User: The target is the large ribosomal subunit protein bL21c from Rhodymeniophycidae: MTYAVLDVSGTQIIVESGKFYDVNHLNANPGDIVHLNRVLFLKGDDNYLVGKPCINSVHVKAIILKHFNNNKVTVFKFKRKKNSRLKKGHRQKLTRIFIQDIIS

The starting binder is a nanobody: EVQLLESGGGEVQPGGSLRLSCAASGFTIYVFANSWYRQAPGKQREWVSTINDDGSTKYAESVKGRFTISRDNAKNTLYLQMSSLRAEDTAVYYCATRVSYYSDYEDLSRVPYWGQGTLVTVKP

Folding the sequences together gives this model.
């Protein structure tokens, strides 16, 4: 099993090829192929690489799927557990990406 | 490894029906829009139908009312139910992935994954 740890938009995520992830907004259009080069760690089948801080020889090819806003919900319980009220939190701008390849 | 594998093609008489399947492996099919394309002998590959990630569907005018696109997320499989088949429907049918909300279906450079195709022949 191959996976990589990326630093994307200031957040660290563990990614595998063929999976999708929601990250902080990236300045790219849906359908674009982007190369994510802030790879901190790579685990291969029999080996691993550790970045200092990044692995220069590895990047991740991703497809931008869509942009959206994330709604945050804060729930207060009544009596304080049963008198819940839905409070809309901050809307975070997010980008959904699909990991096409981890290229080394 | 990402793969799309079509099946269900064959020979059918005019007015008949076929159901095409496209099994996806190595990725979760519903995170993309999924499309069917077809290519008749001597013609360019043309768009047939798309189902978006939210389940909304679109069809080329030439197939509206006769073809139905669907997706089974649990089986990771795309389908095309074809009815009232005509000689002009004879083609190799291709399964494809696309980004949802991308409306230029003729821009094939934006298709990251294609299936190998399955032949549909409508006999005279």
């Amino acid at each position: 099993m191959t996976y990589a740890v990326l630093d994307v938009s200031g957040t660290q995520i563990i990614v595998e090829s063929g999976k999708f992830y929601d990250v902080n907004h990236l300045n790219a259009n849906p359908g674009d192929i982007v190369h994510l080069n802030r790879v901190l760690f790579l685990k291969g089948d029999d080996n691993y690489l550790v970045g200092k801080p990044c692995i220069n020889s590895v990047h991740v090819k991703a497809i931008i799927l869509k942009h959206f806003n994330n709604n945050k919900v804060t729930v207060f319980k009544f009596k304080r557990k049963k008198n819940s009220r839905l409070k809309k939190g901050h809307r975070q701008k997010l980008t959904r990406i699909f990991i096409q390849d981890i290229i080394s | 490894e990402v793969q799309l594998l079509e099946s269900g093609g064959g020979e059918v008489q005019p007015g008949g029906s076929l159901r095409l399947s496209c099994a996806a492996s190595g990725f979760t099919i519903y995170v993309f829009a999924n499309s069917w394309y077809r290519q008749a002998p001597g013609k360019q590959r043309e768009w047939v139908s798309t189902i978006n990630d939210d389940g909304s569907t679109k069809y080329a005018e030439s197939v509206k009312g006769r073809f139905t696109i669907s997706r089974d997320n649990a089986k990771n499989t795309l389908y095309l139910q074809m009815s009232s088949l005509r000689a002009e429907d004879t083609a190799v049918y291709y399964c494809a992935t696309r980004v949802s909300y991308y409306s230029d279906y003729e821009d094939l450079s934006r298709v990251p994954y294609w299936g190998q195709g399955t032949l549909v022949t409508v006999k005279p």

Where does it sit?

Advisor: On a patch of strands and a neighboring loop. The binder's CDR1 covers target Gly18, Phe20, Ile63, Leu65 and Phe98, while its CDR3 reaches target Pro30, Gly31, Ile63, Leu65, Phe98 and Gln100. Binder Asp53 and Arg110 form salt bridges with target Lys66 and Asp32, respectively. Numbering runs sequentially along each chain, without an antibody scheme. All structures and binding changes here are computed predictions, not observations.

User: What is the expected outcome of mutating the binder's glycine 26 to threonine and valine 99 to leucine?

Advisor: Gly26 in CDR1 grazes target Gly18, and Val99 in CDR3 rests against target Pro30, Gly31 and Leu65. Binding is likely much impaired relative to the start, which remains the current lead. No reliable pose emerges. Either larger residue might crowd its surroundings.

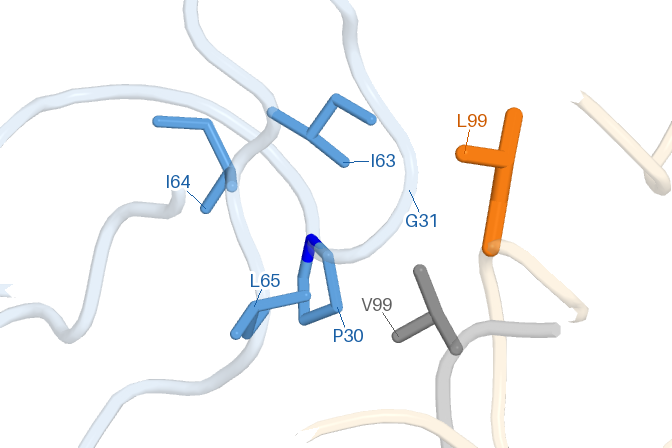
Valine 99 to leucine, with the old side chain gray, the new one orange, and target Pro30, Gly31 and Leu65 among the blue residues. Dashes in these pictures mark polar contacts in a single prediction; only those that persist from model to model count as bonds in the text.

User: Does phenylalanine 27 to leucine raise, lower or preserve binding?

Advisor: Phe27 in CDR1 touches target Gly18 and Phe98. The mutation is predicted to raise binding, so this mutant becomes the current lead. Leu27 keeps only target Phe98, while binder Thr28 gains target Phe20 and binder Phe32 loses target Ile63. A smaller hydrophobic side chain may let the loop settle better.

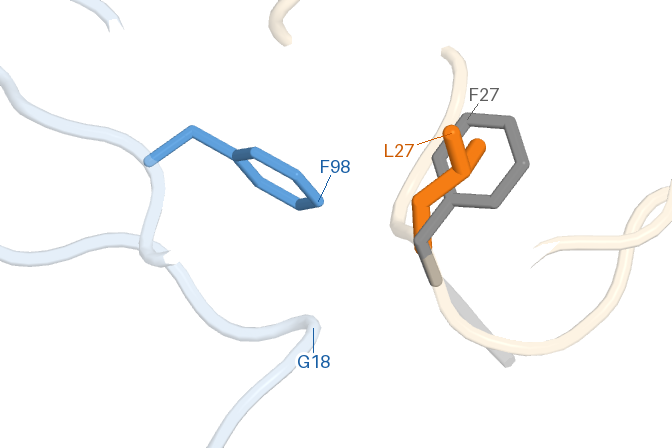
Phenylalanine 27 to leucine, beside target Gly18 and Phe98.

User: What effect should threonine 28 to serine with valine 99 to proline have?

Advisor: Thr28 in CDR1 meets target Phe20, and Val99 meets target Pro30, Gly31 and Leu65. The pair is expected to diminish binding and is dropped. Ser28 has no lasting contact, and Pro99 loses target Pro30. Reduced nonpolar contact at either spot could be responsible.

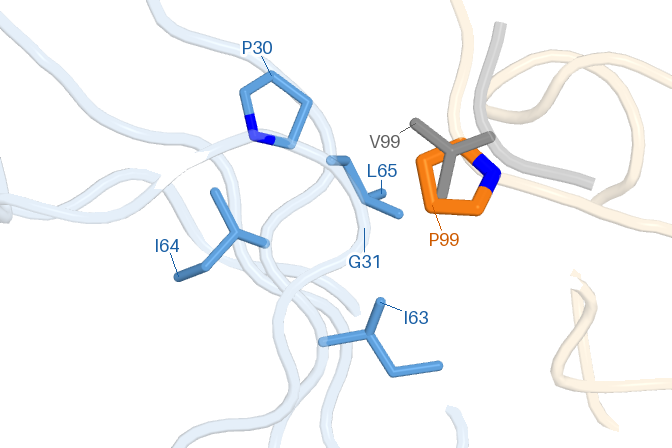
Valine 99 to proline, near target Pro30, Gly31 and Leu65.

User: How does valine 99 to threonine with tyrosine 102 to arginine compare with the current lead?

Advisor: Val99 lies against target Pro30, Gly31 and Leu65, while Tyr102, also in CDR3, has no steady partner. Binding is likely far weaker, and the lead stands. The mutant cannot be placed confidently. Threonine's hydroxyl may suit a nonpolar patch poorly, though the added charge could also matter.

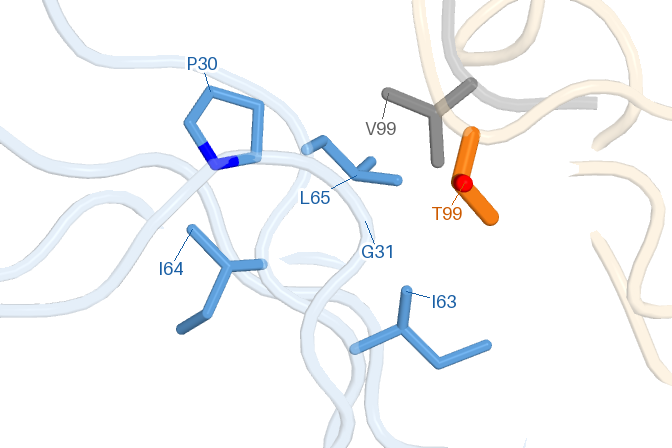
Valine 99 to threonine, near target Pro30, Gly31 and Leu65.

User: Which way does binding move with valine 99 to proline and glutamate 106 to glycine?

Advisor: Val99 has those same three partners, and Glu106 in CDR3 has no stable target contact. The pair is predicted to lower binding, so neither is kept. Gly106 gains no partner, and Pro99 again loses target Pro30. That repetition casts suspicion on proline without isolating it.

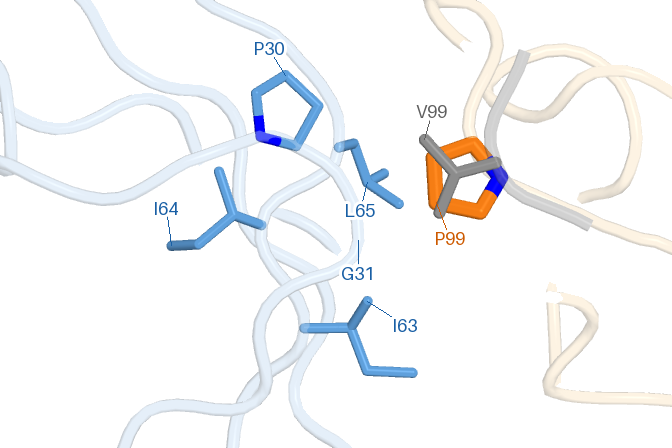
Valine 99 to proline, with target Pro30, Gly31, Ile63 and Leu65.

User: What is the expected effect of phenylalanine 32 to leucine?

Advisor: Phe32 in CDR1 spans target Leu65 and Phe98. The mutation is expected to diminish binding greatly and is discarded. No dependable pose remains. Leucine is still hydrophobic, so this spot probably needs the ring's size or flat face.

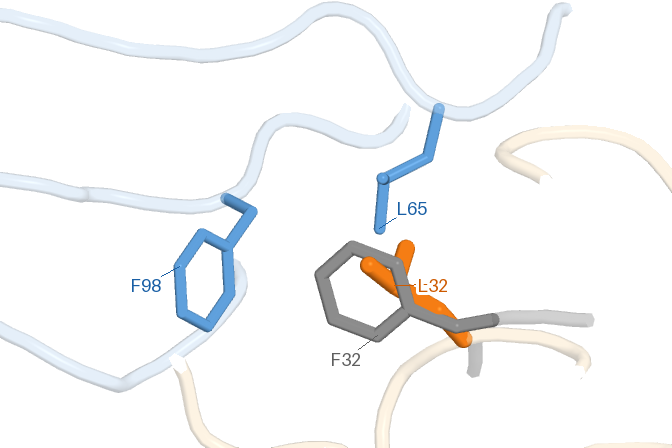
Phenylalanine 32 to leucine, beside target Leu65 and Phe98.

User: How does threonine 28 to proline with proline 112 to valine fare against the lead?

Advisor: Thr28 touches target Phe20, and Pro112 in CDR3 touches target Ile63. Binding is likely much improved, and both mutations join Leu27 in the current lead. Pro28 contacts target Phe20 and Phe98, while Val112 keeps target Ile63. Binder Tyr30 now reaches target Phe20, and binder Tyr102 reaches target Pro30. Proline may stiffen CDR1 against the aromatic rings, and valine may let CDR3 adjust, but their contributions cannot be separated.

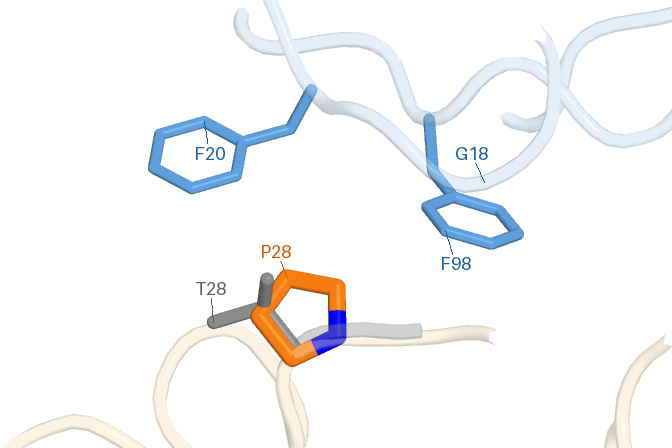
Threonine 28 to proline, near target Gly18, Phe20 and Phe98.

User: Does tyrosine 101 to phenylalanine raise, lower or preserve binding?

Advisor: In the current lead, Tyr101 of CDR3 leans on target Pro30. The mutation is predicted to lower binding and is left out. Phe101 loses that contact and only brushes target Leu65. The hydroxyl may help orient the ring, although it shows no hydrogen bond to the target.

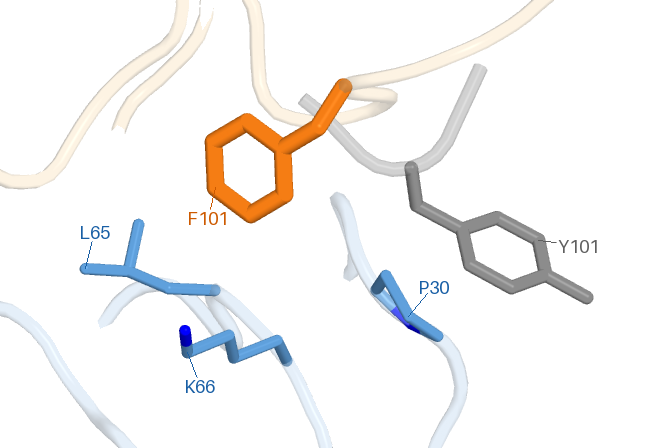
Tyrosine 101 to phenylalanine, near target Pro30, Leu65 and Lys66.

User: What should leucine 27 to phenylalanine with phenylalanine 32 to valine do?

Advisor: Both residues touch target Phe98, and Phe32 also touches target Leu65. The pair is expected to diminish binding sharply, leaving the lead unchanged. There is no trustworthy pose. The mutant undoes an earlier gain and again removes the ring at position 32, so both mutations may contribute.

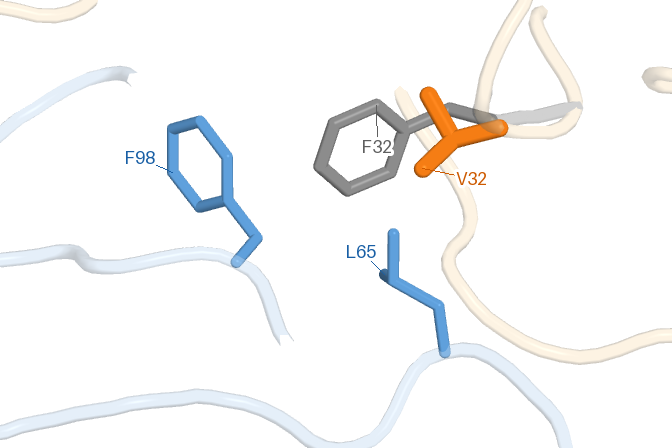
Phenylalanine 32 to valine, overlaid on the lead's pose beside target Leu65 and Phe98.

User: What is the outlook for tyrosine 102 to leucine with tyrosine 113 to phenylalanine?

Advisor: Tyr102 rests on target Pro30 and hydrogen bonds to its backbone. Tyr113, also in CDR3, rests on target Phe98 and hydrogen bonds to target Gln100. Binding is likely impaired relative to the lead, which stays. Leu102 only skims target Pro30, and binder Tyr101 loses it. Phe113 touches both former partners without the hydrogen bond. Losing either polar anchor could explain the decline.

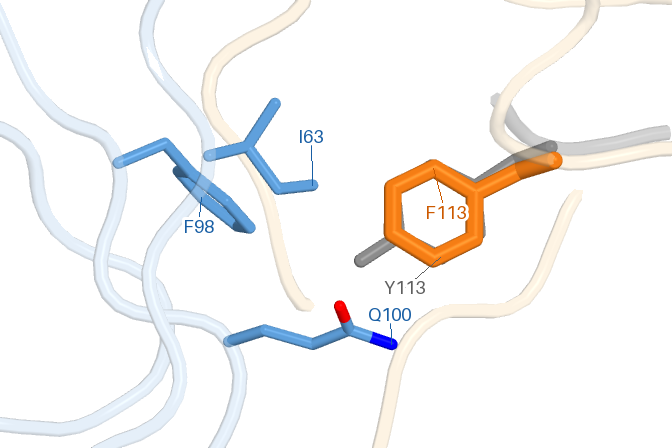
Tyrosine 113 to phenylalanine, near target Ile63, Phe98 and Gln100.

User: Which way does leucine 27 to phenylalanine move binding on its own?

Advisor: Leu27 sits against target Phe98. The reversal is predicted to lower binding, so leucine stays. Phe27 keeps that contact, but binder Val112 loses target Ile63. The bulkier ring may shift how the whole nanobody sits.

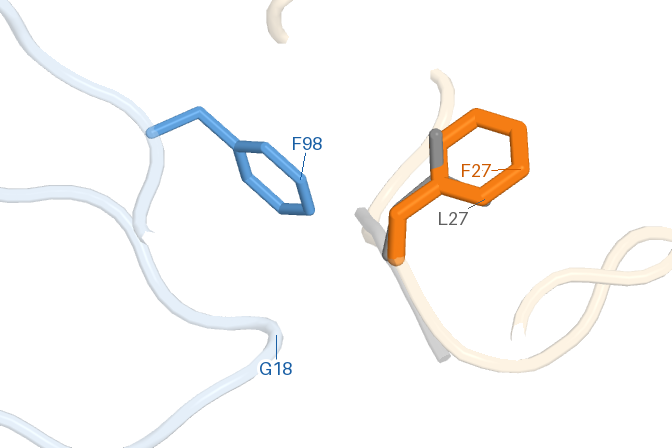
Leucine 27 to phenylalanine, beside target Gly18 and Phe98.

User: What is expected from tyrosine 30 to tryptophan with tyrosine 102 to phenylalanine?

Advisor: Binder Tyr30 in CDR1 contacts target Phe20, and Tyr102 holds target Pro30 by packing and a backbone hydrogen bond. The pair is expected to diminish binding greatly and is set aside. Trp30 hardly reaches target Phe20, while Phe102 touches target Pro30 and Gly31 without the bond. An awkward larger ring, the missing hydroxyl or both may be responsible.

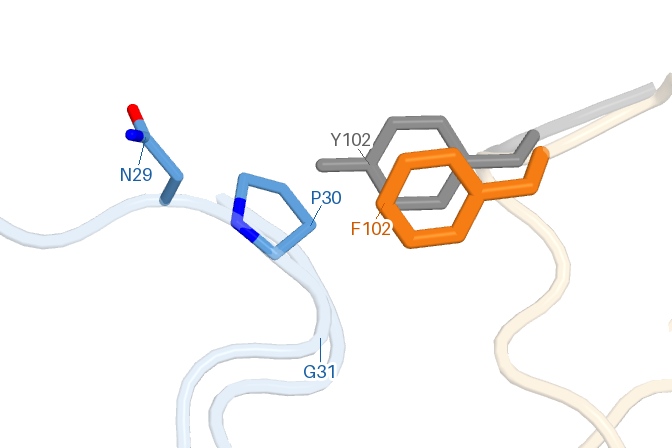
Tyrosine 102 to phenylalanine, beside target Asn29, Pro30 and Gly31.

User: How does leucine 27 to lysine with tyrosine 101 to methionine compare?

Advisor: Leu27 meets target Phe98, and Tyr101 meets target Pro30. Binding is likely severely impaired relative to the lead, so neither is adopted. The mutant's placement is uncertain. Lysine brings charge to a hydrophobic contact and methionine replaces a ring with a flexible chain, either of which could weaken packing.

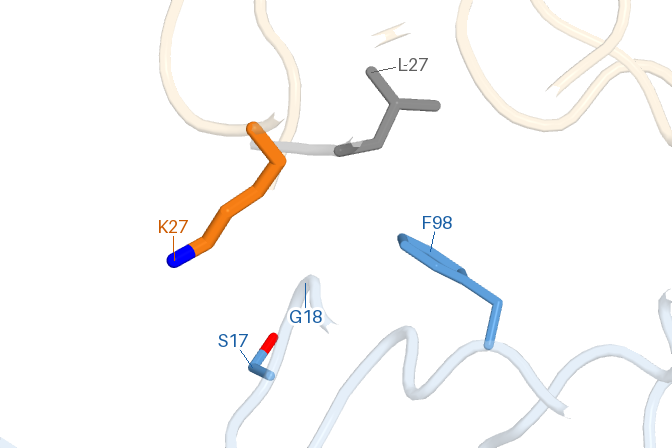
Leucine 27 to lysine, near target Ser17, Gly18 and Phe98.

User: Does leucine 27 to phenylalanine with valine 112 to phenylalanine raise, lower or preserve binding?

Advisor: Leu27 touches target Phe98, and Val112 touches target Ile63. The pair is predicted to lower binding, and the lead holds. Phe27 keeps its partner, and Phe112 spreads over target Gly31, Ile33 and Ile63. Binder Phe32 and Arg110 also gain contacts. However, binder Pro28 loses target Phe98, and target Pro30 loses both the packing of binder Tyr101 and the hydrogen bond from binder Tyr102. The gains apparently fail to repay the losses, though Phe27 is already unfavorable alone.

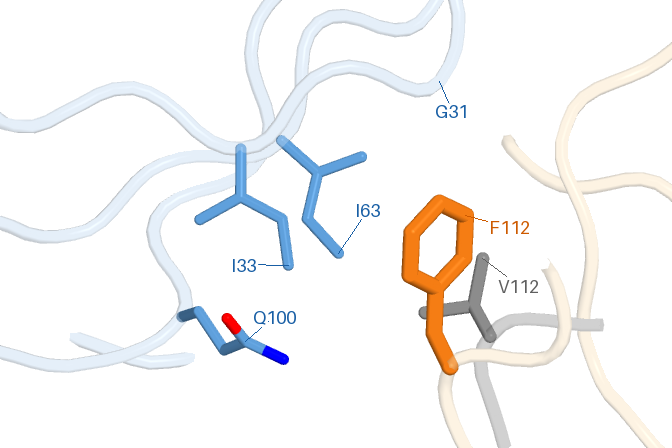
Valine 112 to phenylalanine, near target Gly31, Ile33, Ile63 and Gln100.

User: What effect should tyrosine 102 to aspartate with tyrosine 113 to valine have?

Advisor: Tyr102 packs against and hydrogen bonds to target Pro30, while Tyr113 engages target Phe98 and Gln100. The pair is expected to diminish binding steeply and is dropped. No convincing pose emerges, plausibly because two rings and their hydroxyls disappear together.

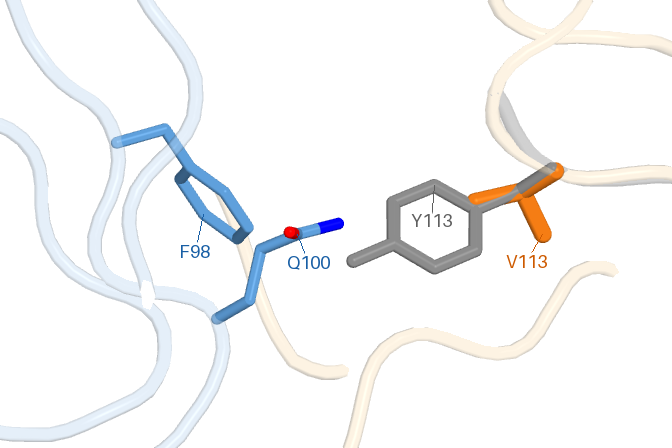
Tyrosine 113 to valine, overlaid on the lead's pose beside target Phe98 and Gln100.

User: How does valine 99 to proline alone compare with the current lead?

Advisor: Val99 still contacts target Pro30, Gly31 and Leu65. Binding is likely much impaired, so valine stays. The mutant has no reliable pose, and here proline alone accounts for the loss. Its constrained backbone may bend CDR3 away from a close fit.

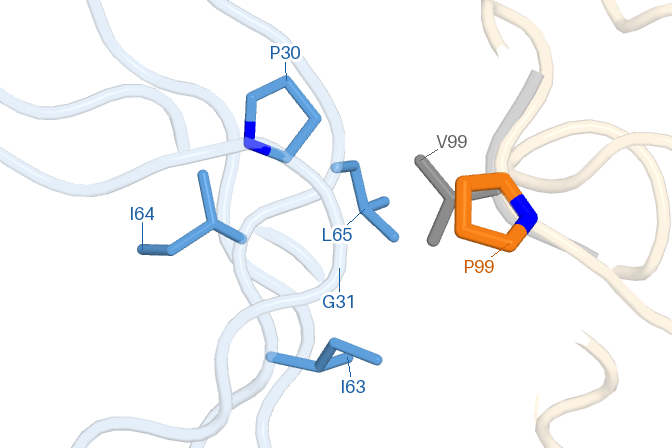
Valine 99 to proline, overlaid on the lead's pose near target Pro30, Gly31 and Leu65.

User: Which way does binding go with valine 99 to proline and tyrosine 102 to aspartate?

Advisor: Both residues contact target Pro30, and Val99 also meets target Gly31 and Leu65. The pair is predicted to lower binding greatly and is not kept. Pro99 retains only target Gly31, and Asp102 has no lasting contact. Binder Arg110 gains a hydrogen bond to the backbone of target Pro30, apparently too little to compensate.

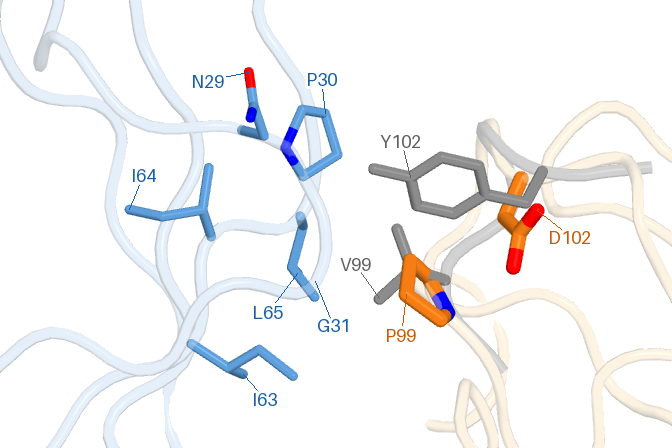
Valine 99 to proline and tyrosine 102 to aspartate, near target Asn29, Pro30, Gly31 and Leu65.

User: Which design is best overall?

Advisor: The one carrying phenylalanine 27 to leucine, threonine 28 to proline and proline 112 to valine. It has a confidently modelled interface and is predicted to bind far better than the start.

Its sequence is: EVQLLESGGGEVQPGGSLRLSCAASGLPIYVFANSWYRQAPGKQREWVSTINDDGSTKYAESVKGRFTISRDNAKNTLYLQMSSLRAEDTAVYYCATRVSYYSDYEDLSRVVYWGQGTLVTVKP

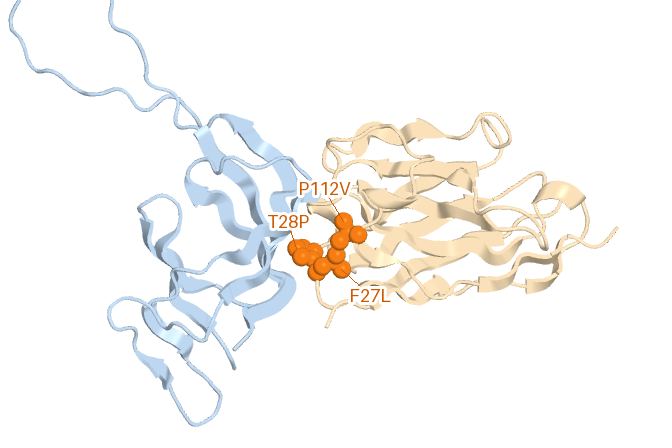
The final complex, with the target pale blue, the binder pale orange, and the mutated binder side chains Leu27, Pro28 and Val112 as orange spheres.

User: What does this target want from a binder?

Advisor: The predictions favor closely fitted hydrophobic packing with a few polar anchors. In CDR1, Leu27, Pro28, Tyr30, Val31 and Phe32 cover target Phe20, Leu65 and Phe98. Size preferences are local: leucine beats phenylalanine at binder position 27, while the reverse holds at 32.

In CDR3, they favor compact Val99 against target Pro30, Gly31 and Leu65, with Tyr101 and Tyr102 on target Pro30, Val112 on target Ile63, and Tyr113 on target Phe98 and Gln100. Binder Tyr102 and Tyr113 also supply hydrogen bonds. Support for those two, and for binder Pro28, Tyr30 and Val112, comes only from paired mutations. Binder Val31 is never varied, nor is Asp53, which keeps its salt bridge to target Lys66.

The predictions argue against proline at binder position 99, shrinking the ring at 32 and removing the hydroxyl at 101. More tentatively, they disfavor putting charge at 27 or 102, or adding bulk that wins new contacts at the cost of existing ones.